The target is an NADPH-dependent FMN reductase-like domain-containing protein: MNVLLFNGCSDTRPETTGRKLSAYLYQQLTDKGYTVTQVNVSDAHIPFFELRQPNPPAEVEAMVDAFMRSDLQIWLTPLYHGGMTGAMKNCLDWLELTARNEKPYLTDKVVGLVCWADGGQAMQGINAMDAVAKALRAWVIPYTVPLVKGQLYTDAHRRELSVEHTRKLDRLIALLGNARQSFALIS

The starting design is a 90-residue minibinder: HRRRRIEEVIRQIRDTIEQLEEAIFFFVQLQQRLIRILRNGDGSGRDRRAILYDLFMLILTVHFIQELISYLYNYIQNLEYLIFFEDDDD

Folding the sequences together gives this model.
């Protein structure tokens, strides 16, 4: 079973919250026997979306293929002005290339949502991603993970994720695996 | 003091959000179990109709809890602004 980790953080620095959350999820999913593909928008080199692009760049084709090969996805984003990062939204717009596929966009894909913010506003990013995922025809797990960035770590010097927050991520993974089994049988 | 009381209310609301998130986790697991039962055909026609009703009610309940969680997060934001503006009065 294939899981896509789609990290919408546009910060190019190597020690970002998005990469730490992705690394935790990558390890947990791999330990459970999933095949995991990581896409980080910060280093994917996706150009601005063009509706009439007859020869999309290889980077775009590779990213779109990763979305299409996935059964399950987890979307991660910091909160940028009430929503996901602009770079993340731009990547999702390229899914228009799949409009003529037998299963276009994210049809029959199951998506889990993770957003972090400095304060208590991460739910805004969850709601924005939810709207986009559903417009792309995905099934969104109703258990979502809004996080407060300042509470993610046990110690700033150690940079370890707190048990409270890893527990929420573990719950999302559990529901994602169960949803794929349930969803495939109903559709 | 007013700031300390507001911070206490924020902590109480965060505890409530955690409980609601745990309820969603449990209810979604139950939804998934009911869906498997419908697929496997474990019940009679009567059992199937009852399971469909329970699933419908669970979907509505989860949606209501999601809306409440979203409201509570927004309410924390408003309380945090009250603390911020109080500090600016000096």
């Amino acid at each position: 079973m294939n899981v896509l980790l789609f990290n919408g953080c546009s910060d190019t620095r190597p020690e970002t919250t998005g990469r730490k959350l992705s690394a935790y999820l990558y390890q947990q999913l791999t330990d459970k026997g999933y095949t995991v593909t990581q896409v980080n928008v910060s280093d994917a080199h996706i150009p601005f979306f063009e509706l009439r692009q007859p020869n999309p760049p290889a980077e775009v084709e590779a990213m779109v293929d990763a979305f299409m090969r996935s059964d399950l996805q987890i979307w991660l984003t910091p909160l940028y002005h009430g929503g996901m990062t602009g770079a993340m939204k731009n990547c999702l717009d390229w899914l228009e290339l799949t409009a003529r596929n037998e299963k276009p966009y994210l049809t029959d894909k199951v998506v889990g949502l993770v957003c972090w913010a400095d304060g208590g506003q991460a739910m805004q990013g969850i709601n924005a991603m939810d709207a986009v995922a559903k417009a792309l025809r995905a099934w969104v797990i109703p258990y979502t993970v809004p996080l407060v960035k300042g509470q993610l770590y046990t110690d700033a010097h150690r940079r370890e994720l707190s048990v409270e927050h890893t527990r929420k991520l573990d719950r999302l993974i559990a529901l994602l695996g169960n949803a794929r089994q349930s969803f495939a049988l109903i559709s | 003091h007013r700031r300390r009381r507001i911070e206490e209310v924020i902590r109480q609301i965060r505890d409530t959000i955690e409980q609601l998130e745990e309820a969603i986790f449990f209810f979604v697991q139950l939804q998934q179990r009911l869906i498997r039962i419908l697929r496997n055909g474990d019940g009679s026609g009567r059992d199937r109709r009852a399971i469909l009703y329970d699933l419908f009610m669970l979907i509505l309940t989860v949606h209501f809890i999601q809306e409440l969680i979203s409201y509570l997060y927004n309410y924390i934001q408003n309380l945090e602004y009250l603390i911020f503006f109080e500090d600016d009065d000096d």

The binder lays two helices across the site. Helix 1 follows a target helix running from charged Lys168 and Arg171, past Leu175, to Ile186. Helix 2 covers the target's Gln121, Met123 and Pro146, and a target loop bearing Pro142 and Tyr143 lies between these patches. In the text, residues numbered up to 90 are the binder's and higher ones are the target's.

Every structure here is predicted, and every effect on binding is computed from those models rather than measured. Each mutant is built on, and compared with, the best design so far, called the reference.

## Mutant 1: positions 21, 36, 73, 77

Changing glutamate 21 to leucine, arginine 36 to serine, tyrosine 73 to isoleucine and glutamine 77 to tyrosine leaves predicted affinity about the same. Leu21 trades a salt bridge with Lys168 for packing against Pro146. Ile73 keeps only Met123, Tyr77 hydrogen-bonds to Gln124, and the unchanged Gln66 lets go of Pro142. Gains and losses seem to cancel, and the starting design remains the reference.

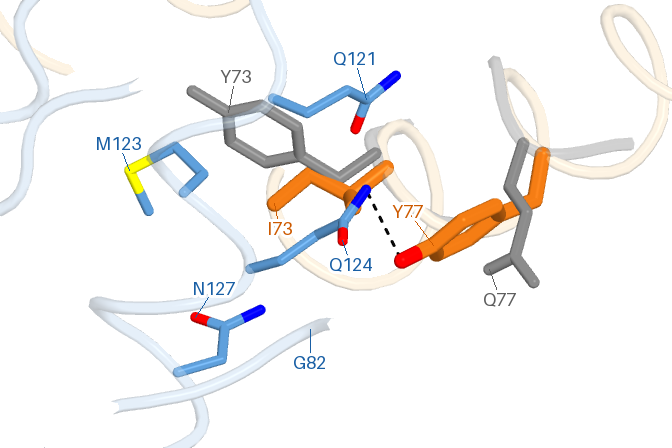
Tyrosine 73 to isoleucine and glutamine 77 to tyrosine near target Gln121, Met123 and Gln124, with the old binder laid onto the new pose (old side chains gray, new orange, target blue). Throughout, dashed lines are the polar contacts of just the one model drawn; the text goes by what most predictions agree on, which may be fewer bonds.

## Mutant 2: positions 28, 36, 66, 70

With valine 28 to tryptophan, arginine 36 to leucine, glutamine 66 to tryptophan and serine 70 to tyrosine, modelled affinity sinks far below the reference. Trp28 reaches Ala179 and Phe183, and both new rings on helix 2 meet Met123. However, the binder shifts, and hydrogen bonds to the backbones of Pro142 and Leu175 disappear. The added bulk may prevent the helices from seating as before.

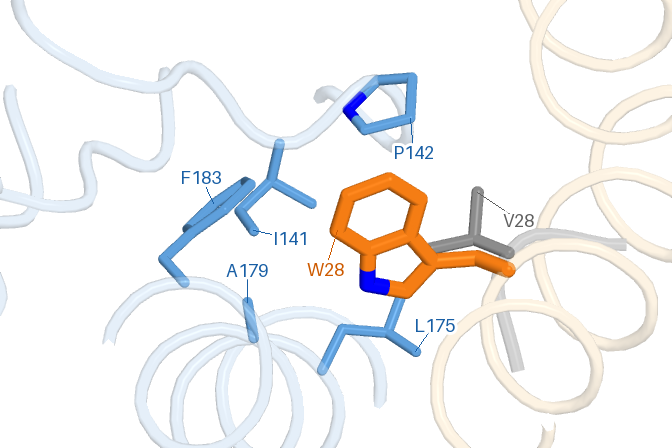
Valine 28 to tryptophan among target Pro142, Leu175, Ala179 and Phe183.

## Mutant 3: positions 22, 25, 62, 73

If we change glutamate 22 to aspartate, phenylalanine 25 to proline, valine 62 to leucine and tyrosine 73 to phenylalanine, binding is expected to fall sharply. Leu62 and Phe73 keep the old partners, but Pro25 loses Tyr143 and Leu175, and Asp22 only grazes Arg171. Proline is the likeliest culprit, since it removes a broad ring and tends to disrupt helices.

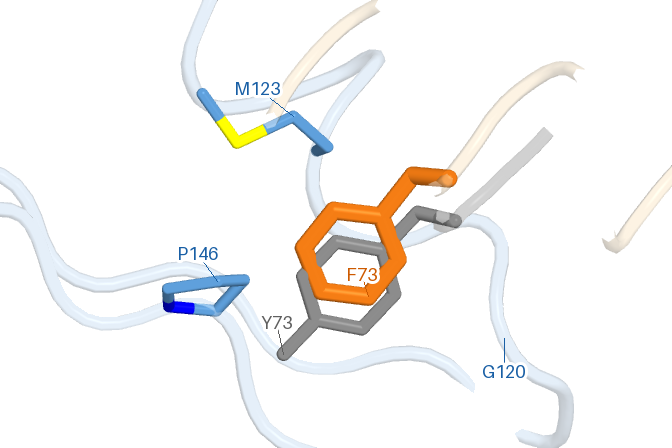
Tyrosine 73 to phenylalanine beside target Gly120, Met123 and Pro146.

## Mutant 4: positions 18, 21, 32, 35

Here the binder carries glutamate 18 to lysine, glutamate 21 to tryptophan, glutamine 32 to isoleucine and isoleucine 35 to leucine, and is predicted to underperform the reference badly. No reliable complex emerges, so the new contacts are unknown. The replacements remove Glu21's salt bridge to Lys168 and Gln32's side-chain hydrogen bonds to Leu175 and Asn178, any of which could matter.

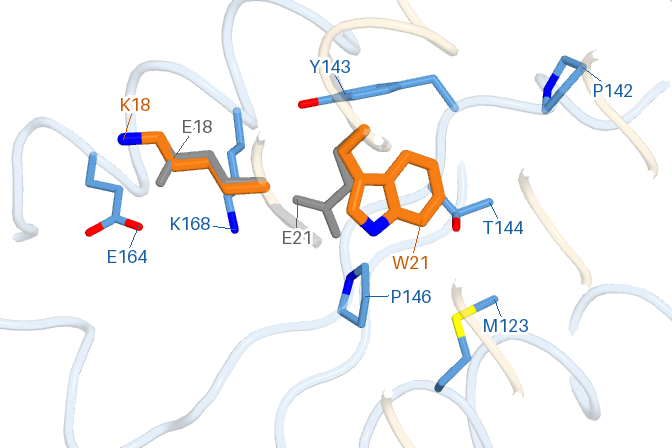
Glutamate 21 to tryptophan and glutamate 18 to lysine, laid onto the earlier pose near target Tyr143, Glu164 and Lys168.

## Mutant 5: positions 21, 25, 66, 77

Set against the reference, a mutant with glutamate 21 to aspartate, phenylalanine 25 to leucine, glutamine 66 to leucine and glutamine 77 to tryptophan shows far inferior computed binding. The shorter Asp21 no longer pairs with Lys168, Leu25 misses Tyr143, and Leu66 cannot hydrogen-bond to the Pro142 backbone. Trp77 simply stays on Gln121. A looser hold on the target loop plausibly contributes.

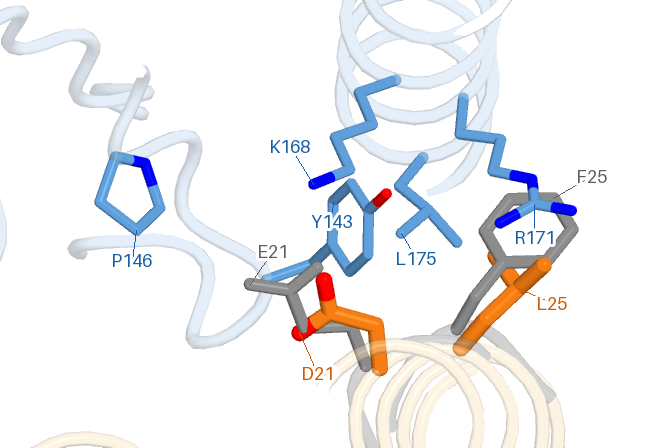
Phenylalanine 25 to leucine and glutamate 21 to aspartate opposite target Tyr143, Lys168, Arg171 and Leu175.

## Mutant 6: positions 25, 36, 73, 80

Introduced together, phenylalanine 25 to aspartate, arginine 36 to threonine, tyrosine 73 to alanine and glutamate 80 to threonine severely compromise predicted affinity. The binder docks differently, with Asp25 forming salt bridges to Arg167 and Arg171 and the other new residues making no lasting contact. Those charge pairs apparently cannot make up for losing aromatic packing on both helices.

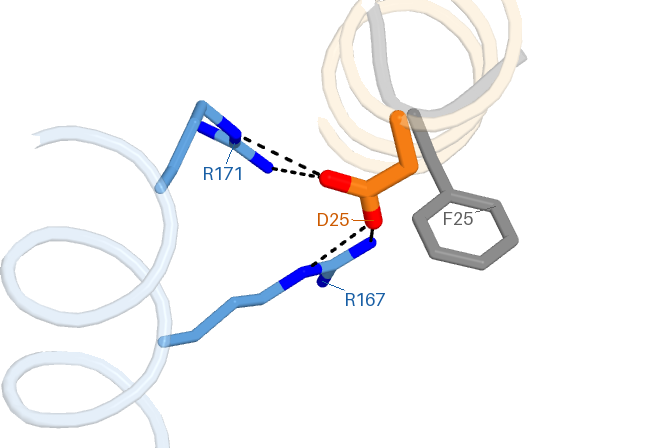
Phenylalanine 25 to aspartate by target Arg167 and Arg171, with the old binder laid onto the new pose.

## Mutant 7: positions 22, 24, 80, 81

With glutamate 22 to aspartate, isoleucine 24 to valine, glutamate 80 to aspartate and tyrosine 81 to phenylalanine, modelled affinity stays roughly level. Asp22 pairs with Arg167 as well as Arg171, and Val24 still rests on Tyr143. Positions 80 and 81 give up only glancing contacts, which may be why these conservative replacements are tolerated. None is kept.

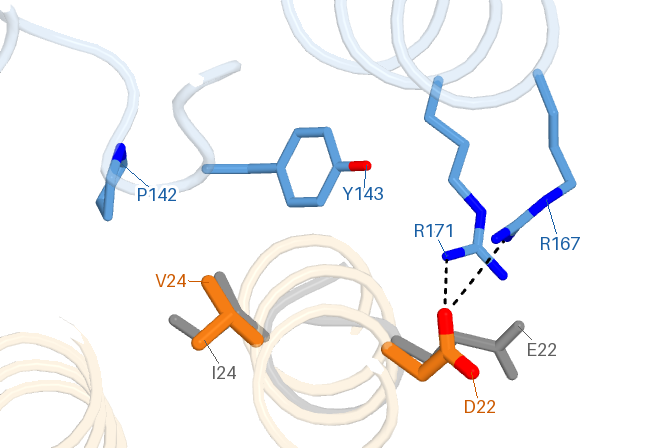
Glutamate 22 to aspartate and isoleucine 24 to valine with target Tyr143, Arg167 and Arg171.

## Mutant 8: positions 22, 28, 32, 73

If we change glutamate 22 to aspartate, valine 28 to leucine, glutamine 32 to phenylalanine and tyrosine 73 to tryptophan, binding is expected to go up. Asp22 again engages both arginines, and Leu28 adds Tyr143. Phe32 exchanges hydrogen bonds for packing against Trp139, Asn178 and Ala179, while Trp73 extends to Gly120 and Val148. Broader nonpolar coverage probably helps, though no single replacement can take the credit. All four carry forward into the new reference.

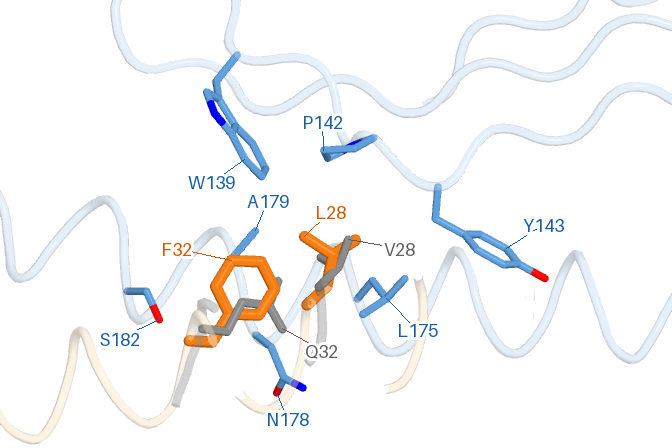
Glutamine 32 to phenylalanine and valine 28 to leucine against target Trp139, Tyr143, Leu175 and Ala179.

## Mutant 9: positions 24, 35, 66, 80

Carrying isoleucine 24 to valine, isoleucine 35 to valine, glutamine 66 to arginine and glutamate 80 to lysine, the binder is predicted to trail the reference by a wide margin. Its placement is too uncertain to explain why. In the reference, Gln66 and Glu80 hydrogen-bond to the backbones of Pro142 and Gly120 respectively, roles that long, positive side chains may fill poorly.

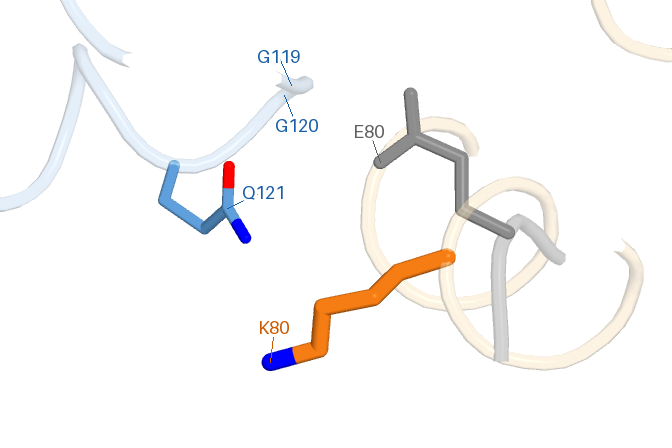
Glutamate 80 to lysine, laid onto the earlier pose beside target Gly119, Gly120 and Gln121.

## Mutant 10: positions 21, 29, 62, 77

Compared with the reference, a mutant with glutamate 21 to tyrosine, glutamine 29 to aspartate, valine 62 to methionine and glutamine 77 to asparagine has inferior computed binding. Tyr21 settles against Tyr143, Thr144 and Pro146 at the cost of the Lys168 salt bridge. Met62 leaves Pro142, and Asn77 hydrogen-bonds to Gln121 instead of Gln124. The new packing seems not to repay the losses.

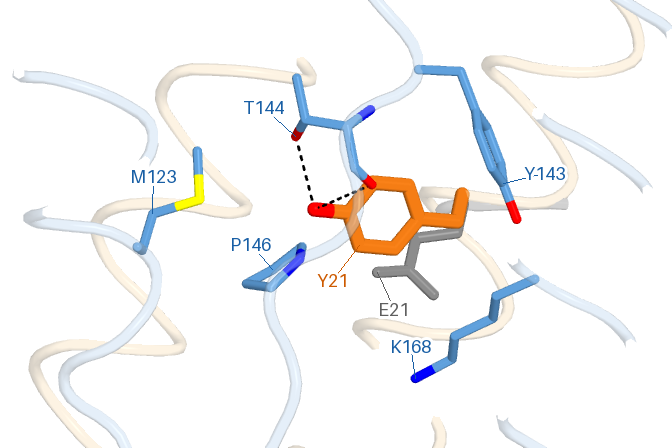
Glutamate 21 to tyrosine among target Tyr143, Thr144, Pro146 and Lys168.

## Mutant 11: positions 21, 25, 26, 32

Changing glutamate 21 to aspartate, phenylalanine 25 to methionine, phenylalanine 26 to tyrosine and phenylalanine 32 to arginine greatly reduces predicted affinity. Asp21 loses the salt bridge and Met25 loses Tyr143. Arg32 hydrogen-bonds to Asn178 and Gln181 but abandons Trp139 and Ala179, while position 26 stays off the target. Losing contact with two target aromatics at once is a plausible cause.

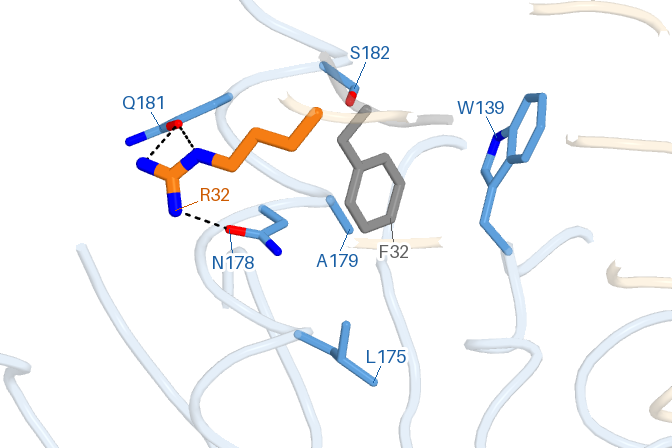
Phenylalanine 32 to arginine near target Trp139, Asn178, Ala179 and Gln181.

## Mutant 12: positions 14, 18, 29, 73

With arginine 14 to glutamine, glutamate 18 to aspartate, glutamine 29 to isoleucine and tryptophan 73 to tyrosine, modelled affinity stays close to the reference. Gln14 drops a hydrogen bond to Gln151, Asp18 loses salt bridges to Arg167 and Lys168, and Tyr73 falls short of Val148. Either these contacts matter little or Ile29's new packing against Leu175 compensates. The reference is unchanged.

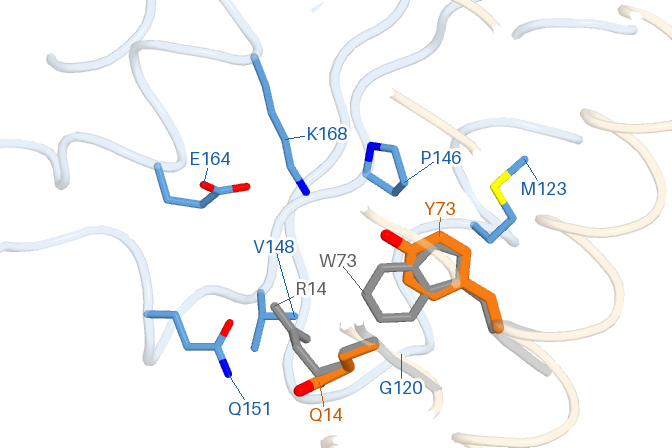
Tryptophan 73 to tyrosine and arginine 14 to glutamine with target Met123, Pro146, Val148 and Gln151.

## Mutant 13: positions 14, 25, 46, 73

If we change arginine 14 to glutamate, phenylalanine 25 to tyrosine, arginine 46 to glutamine and tryptophan 73 to lysine, binding is expected to drop steeply. Tyr25 preserves the old ring's partners, Glu14 loses Gln151, and position 46 lies outside the interface. Lys73 retains only Met123, suggesting that a slim, charged chain covers this nonpolar patch poorly. A penalty from Tyr25's hydroxyl cannot be excluded.

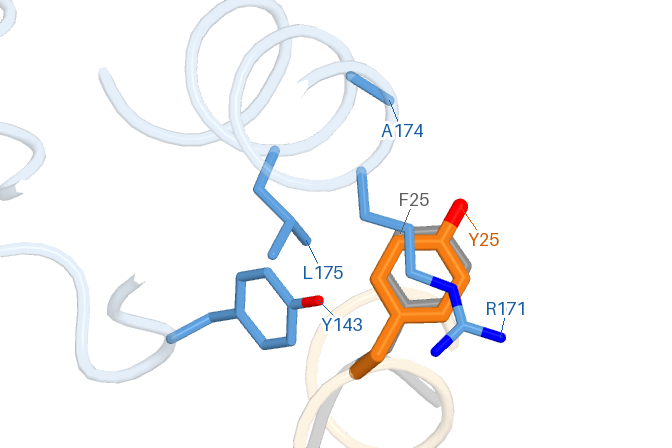
Phenylalanine 25 to tyrosine amid target Tyr143, Arg171, Ala174 and Leu175.

## Mutant 14: positions 14, 70, 77, 85

Here the binder carries arginine 14 to phenylalanine, serine 70 to glutamine, glutamine 77 to methionine and phenylalanine 85 to glutamate, and is predicted to outperform the reference. Phe14 swaps the Gln151 hydrogen bond for nonpolar contact with Val148. The longer Gln70 keeps Met123 and adds a hydrogen bond to Asn127. Met77 stays on Gln121 but loses the bond to Gln124, and Glu85 does not engage the target. Positions 14 and 70 offer the likeliest explanation, though neither is tested alone. This mutant becomes the reference.

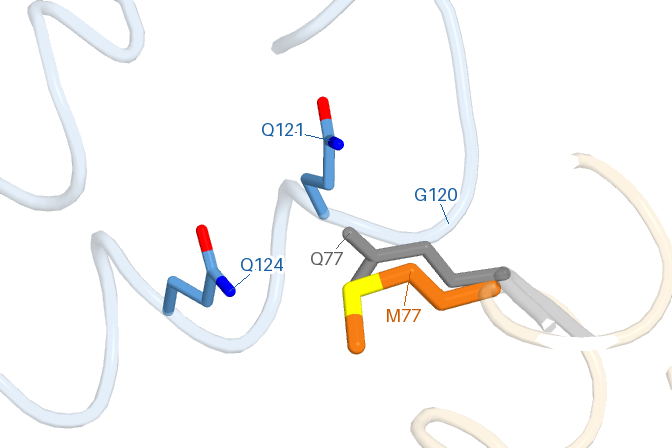
Glutamine 77 to methionine beside target Gly120, Gln121 and Gln124.

## Mutant 15: positions 14, 32, 39, 66

Set against that reference, a mutant with phenylalanine 14 to threonine, phenylalanine 32 to methionine, arginine 39 to phenylalanine and glutamine 66 to tryptophan shows much weaker computed binding. Thr14 loses Val148, Met32 loses Trp139, and Phe39 loses Leu185. Trp66 spreads onto Met123 and Thr144 but forfeits the Pro142 hydrogen bond, so the damage may be spread along the interface.

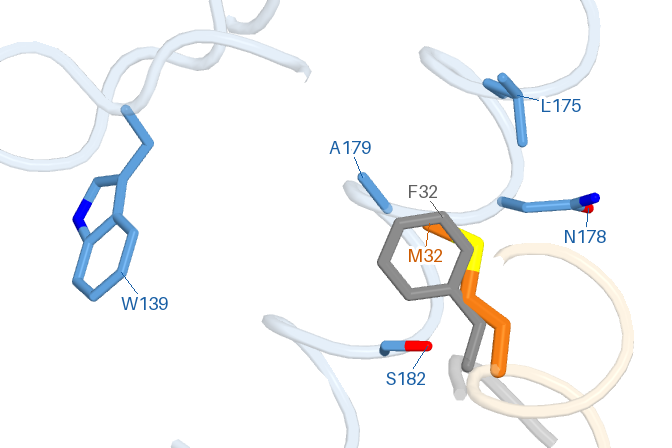
Phenylalanine 32 to methionine near target Trp139, Asn178 and Ala179.

## Mutant 16: positions 21, 25, 32, 66

Introduced together, glutamate 21 to tryptophan, phenylalanine 25 to alanine, phenylalanine 32 to methionine and glutamine 66 to leucine heavily compromise predicted affinity. There is no trustworthy arrangement to inspect. Chemically, alanine is too small to span Tyr143, Arg171 and Leu175, and the side chains that bonded to Lys168 and the Pro142 backbone are gone.

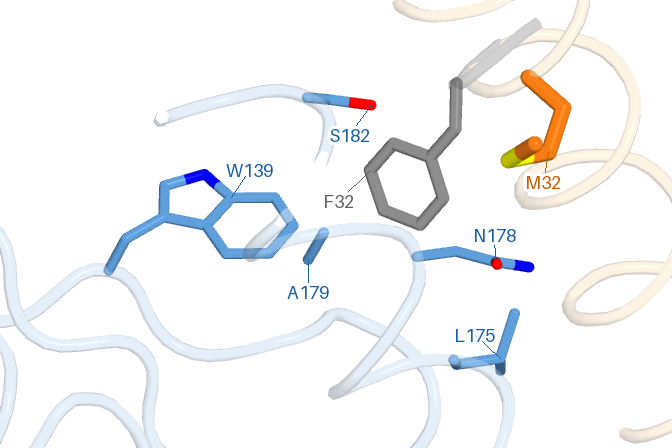
Phenylalanine 32 to methionine, laid onto the earlier pose by target Trp139, Leu175 and Asn178.

## Mutant 17: positions 22, 24, 32, 80

With aspartate 22 to glycine, isoleucine 24 to valine, phenylalanine 32 to methionine and glutamate 80 to lysine, modelled affinity falls far below the reference. Again the binder cannot be placed reliably, leaving the cause open. Glycine removes the salt bridges to Arg167 and Arg171, and its flexibility may also destabilize helix 1.

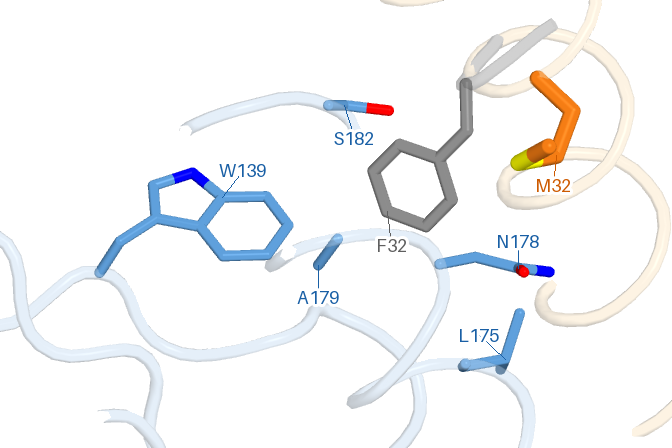
Phenylalanine 32 to methionine, overlaid on the earlier pose with target Trp139, Ala179 and Ser182.

## Mutant 18: positions 22, 25, 36, 80

If we change aspartate 22 to valine, phenylalanine 25 to glutamate, arginine 36 to serine and glutamate 80 to lysine, binding is expected to go down. Val22 cannot pair with the arginines, and Lys80 loses the hydrogen bond to Gly120. Glu25 gives up Tyr143 but keeps Leu175 and, along with Glu18, forms a salt bridge to Arg171, which may cushion the loss.

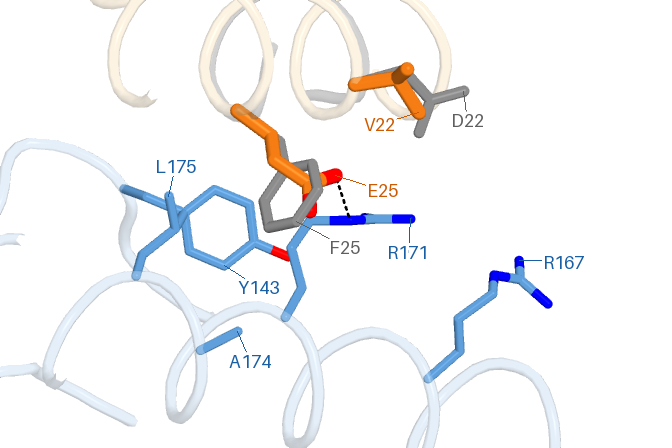
Phenylalanine 25 to glutamate and aspartate 22 to valine opposite target Tyr143, Arg167, Arg171 and Leu175.

## What this target wants

The best design by prediction is mutant 14, which also inherits the replacements of mutant 8: HRRRRIEEVIRQIFDTIEQLEDAIFFFLQLQFRLIRILRNGDGSGRDRRAILYDLFMLILTVHFIQELIQYLWNYIMNLEYLIFEEDDDD

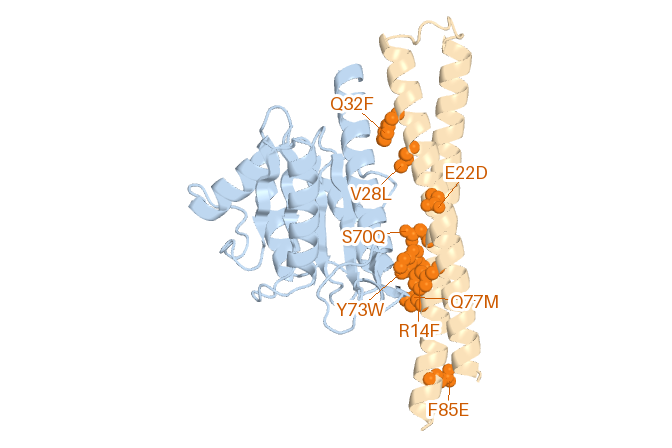
The final complex, with the target pale blue, the binder pale orange and side chains that differ from the start as orange spheres.

The predictions favor aromatic packing on both helices. Phe25 spans Tyr143, Arg171 and Leu175, Phe32 reaches Trp139 and Ala179, and Trp73 covers Met123, Pro146 and Val148. Nonpolar Phe14, Ile24, Leu28 and Val62 fill in around them. Every mutant that replaces Phe25 or Phe32 fares worse, although always alongside other replacements. Position 73 looks more forgiving: tyrosine and isoleucine appear in mutants that hold level, whereas alanine and lysine accompany large losses.

Around that core, the models favor acidic side chains at 21 and 22, facing Lys168, Arg167 and Arg171, and hydrogen bonds from Gln66 to the Pro142 backbone, Gln70 to Asn127 and Glu80 to the Gly120 backbone. All replacements of Gln66 come with large losses, yet mutant 1 sheds its contacts without a net penalty, so its size and polarity may count as much as the bond.

The predictions argue against proline or glycine within helix 1, several bulky additions around Pro142 at once, lysine at 80, and charged side chains in place of the rings at 25, 32 and 73.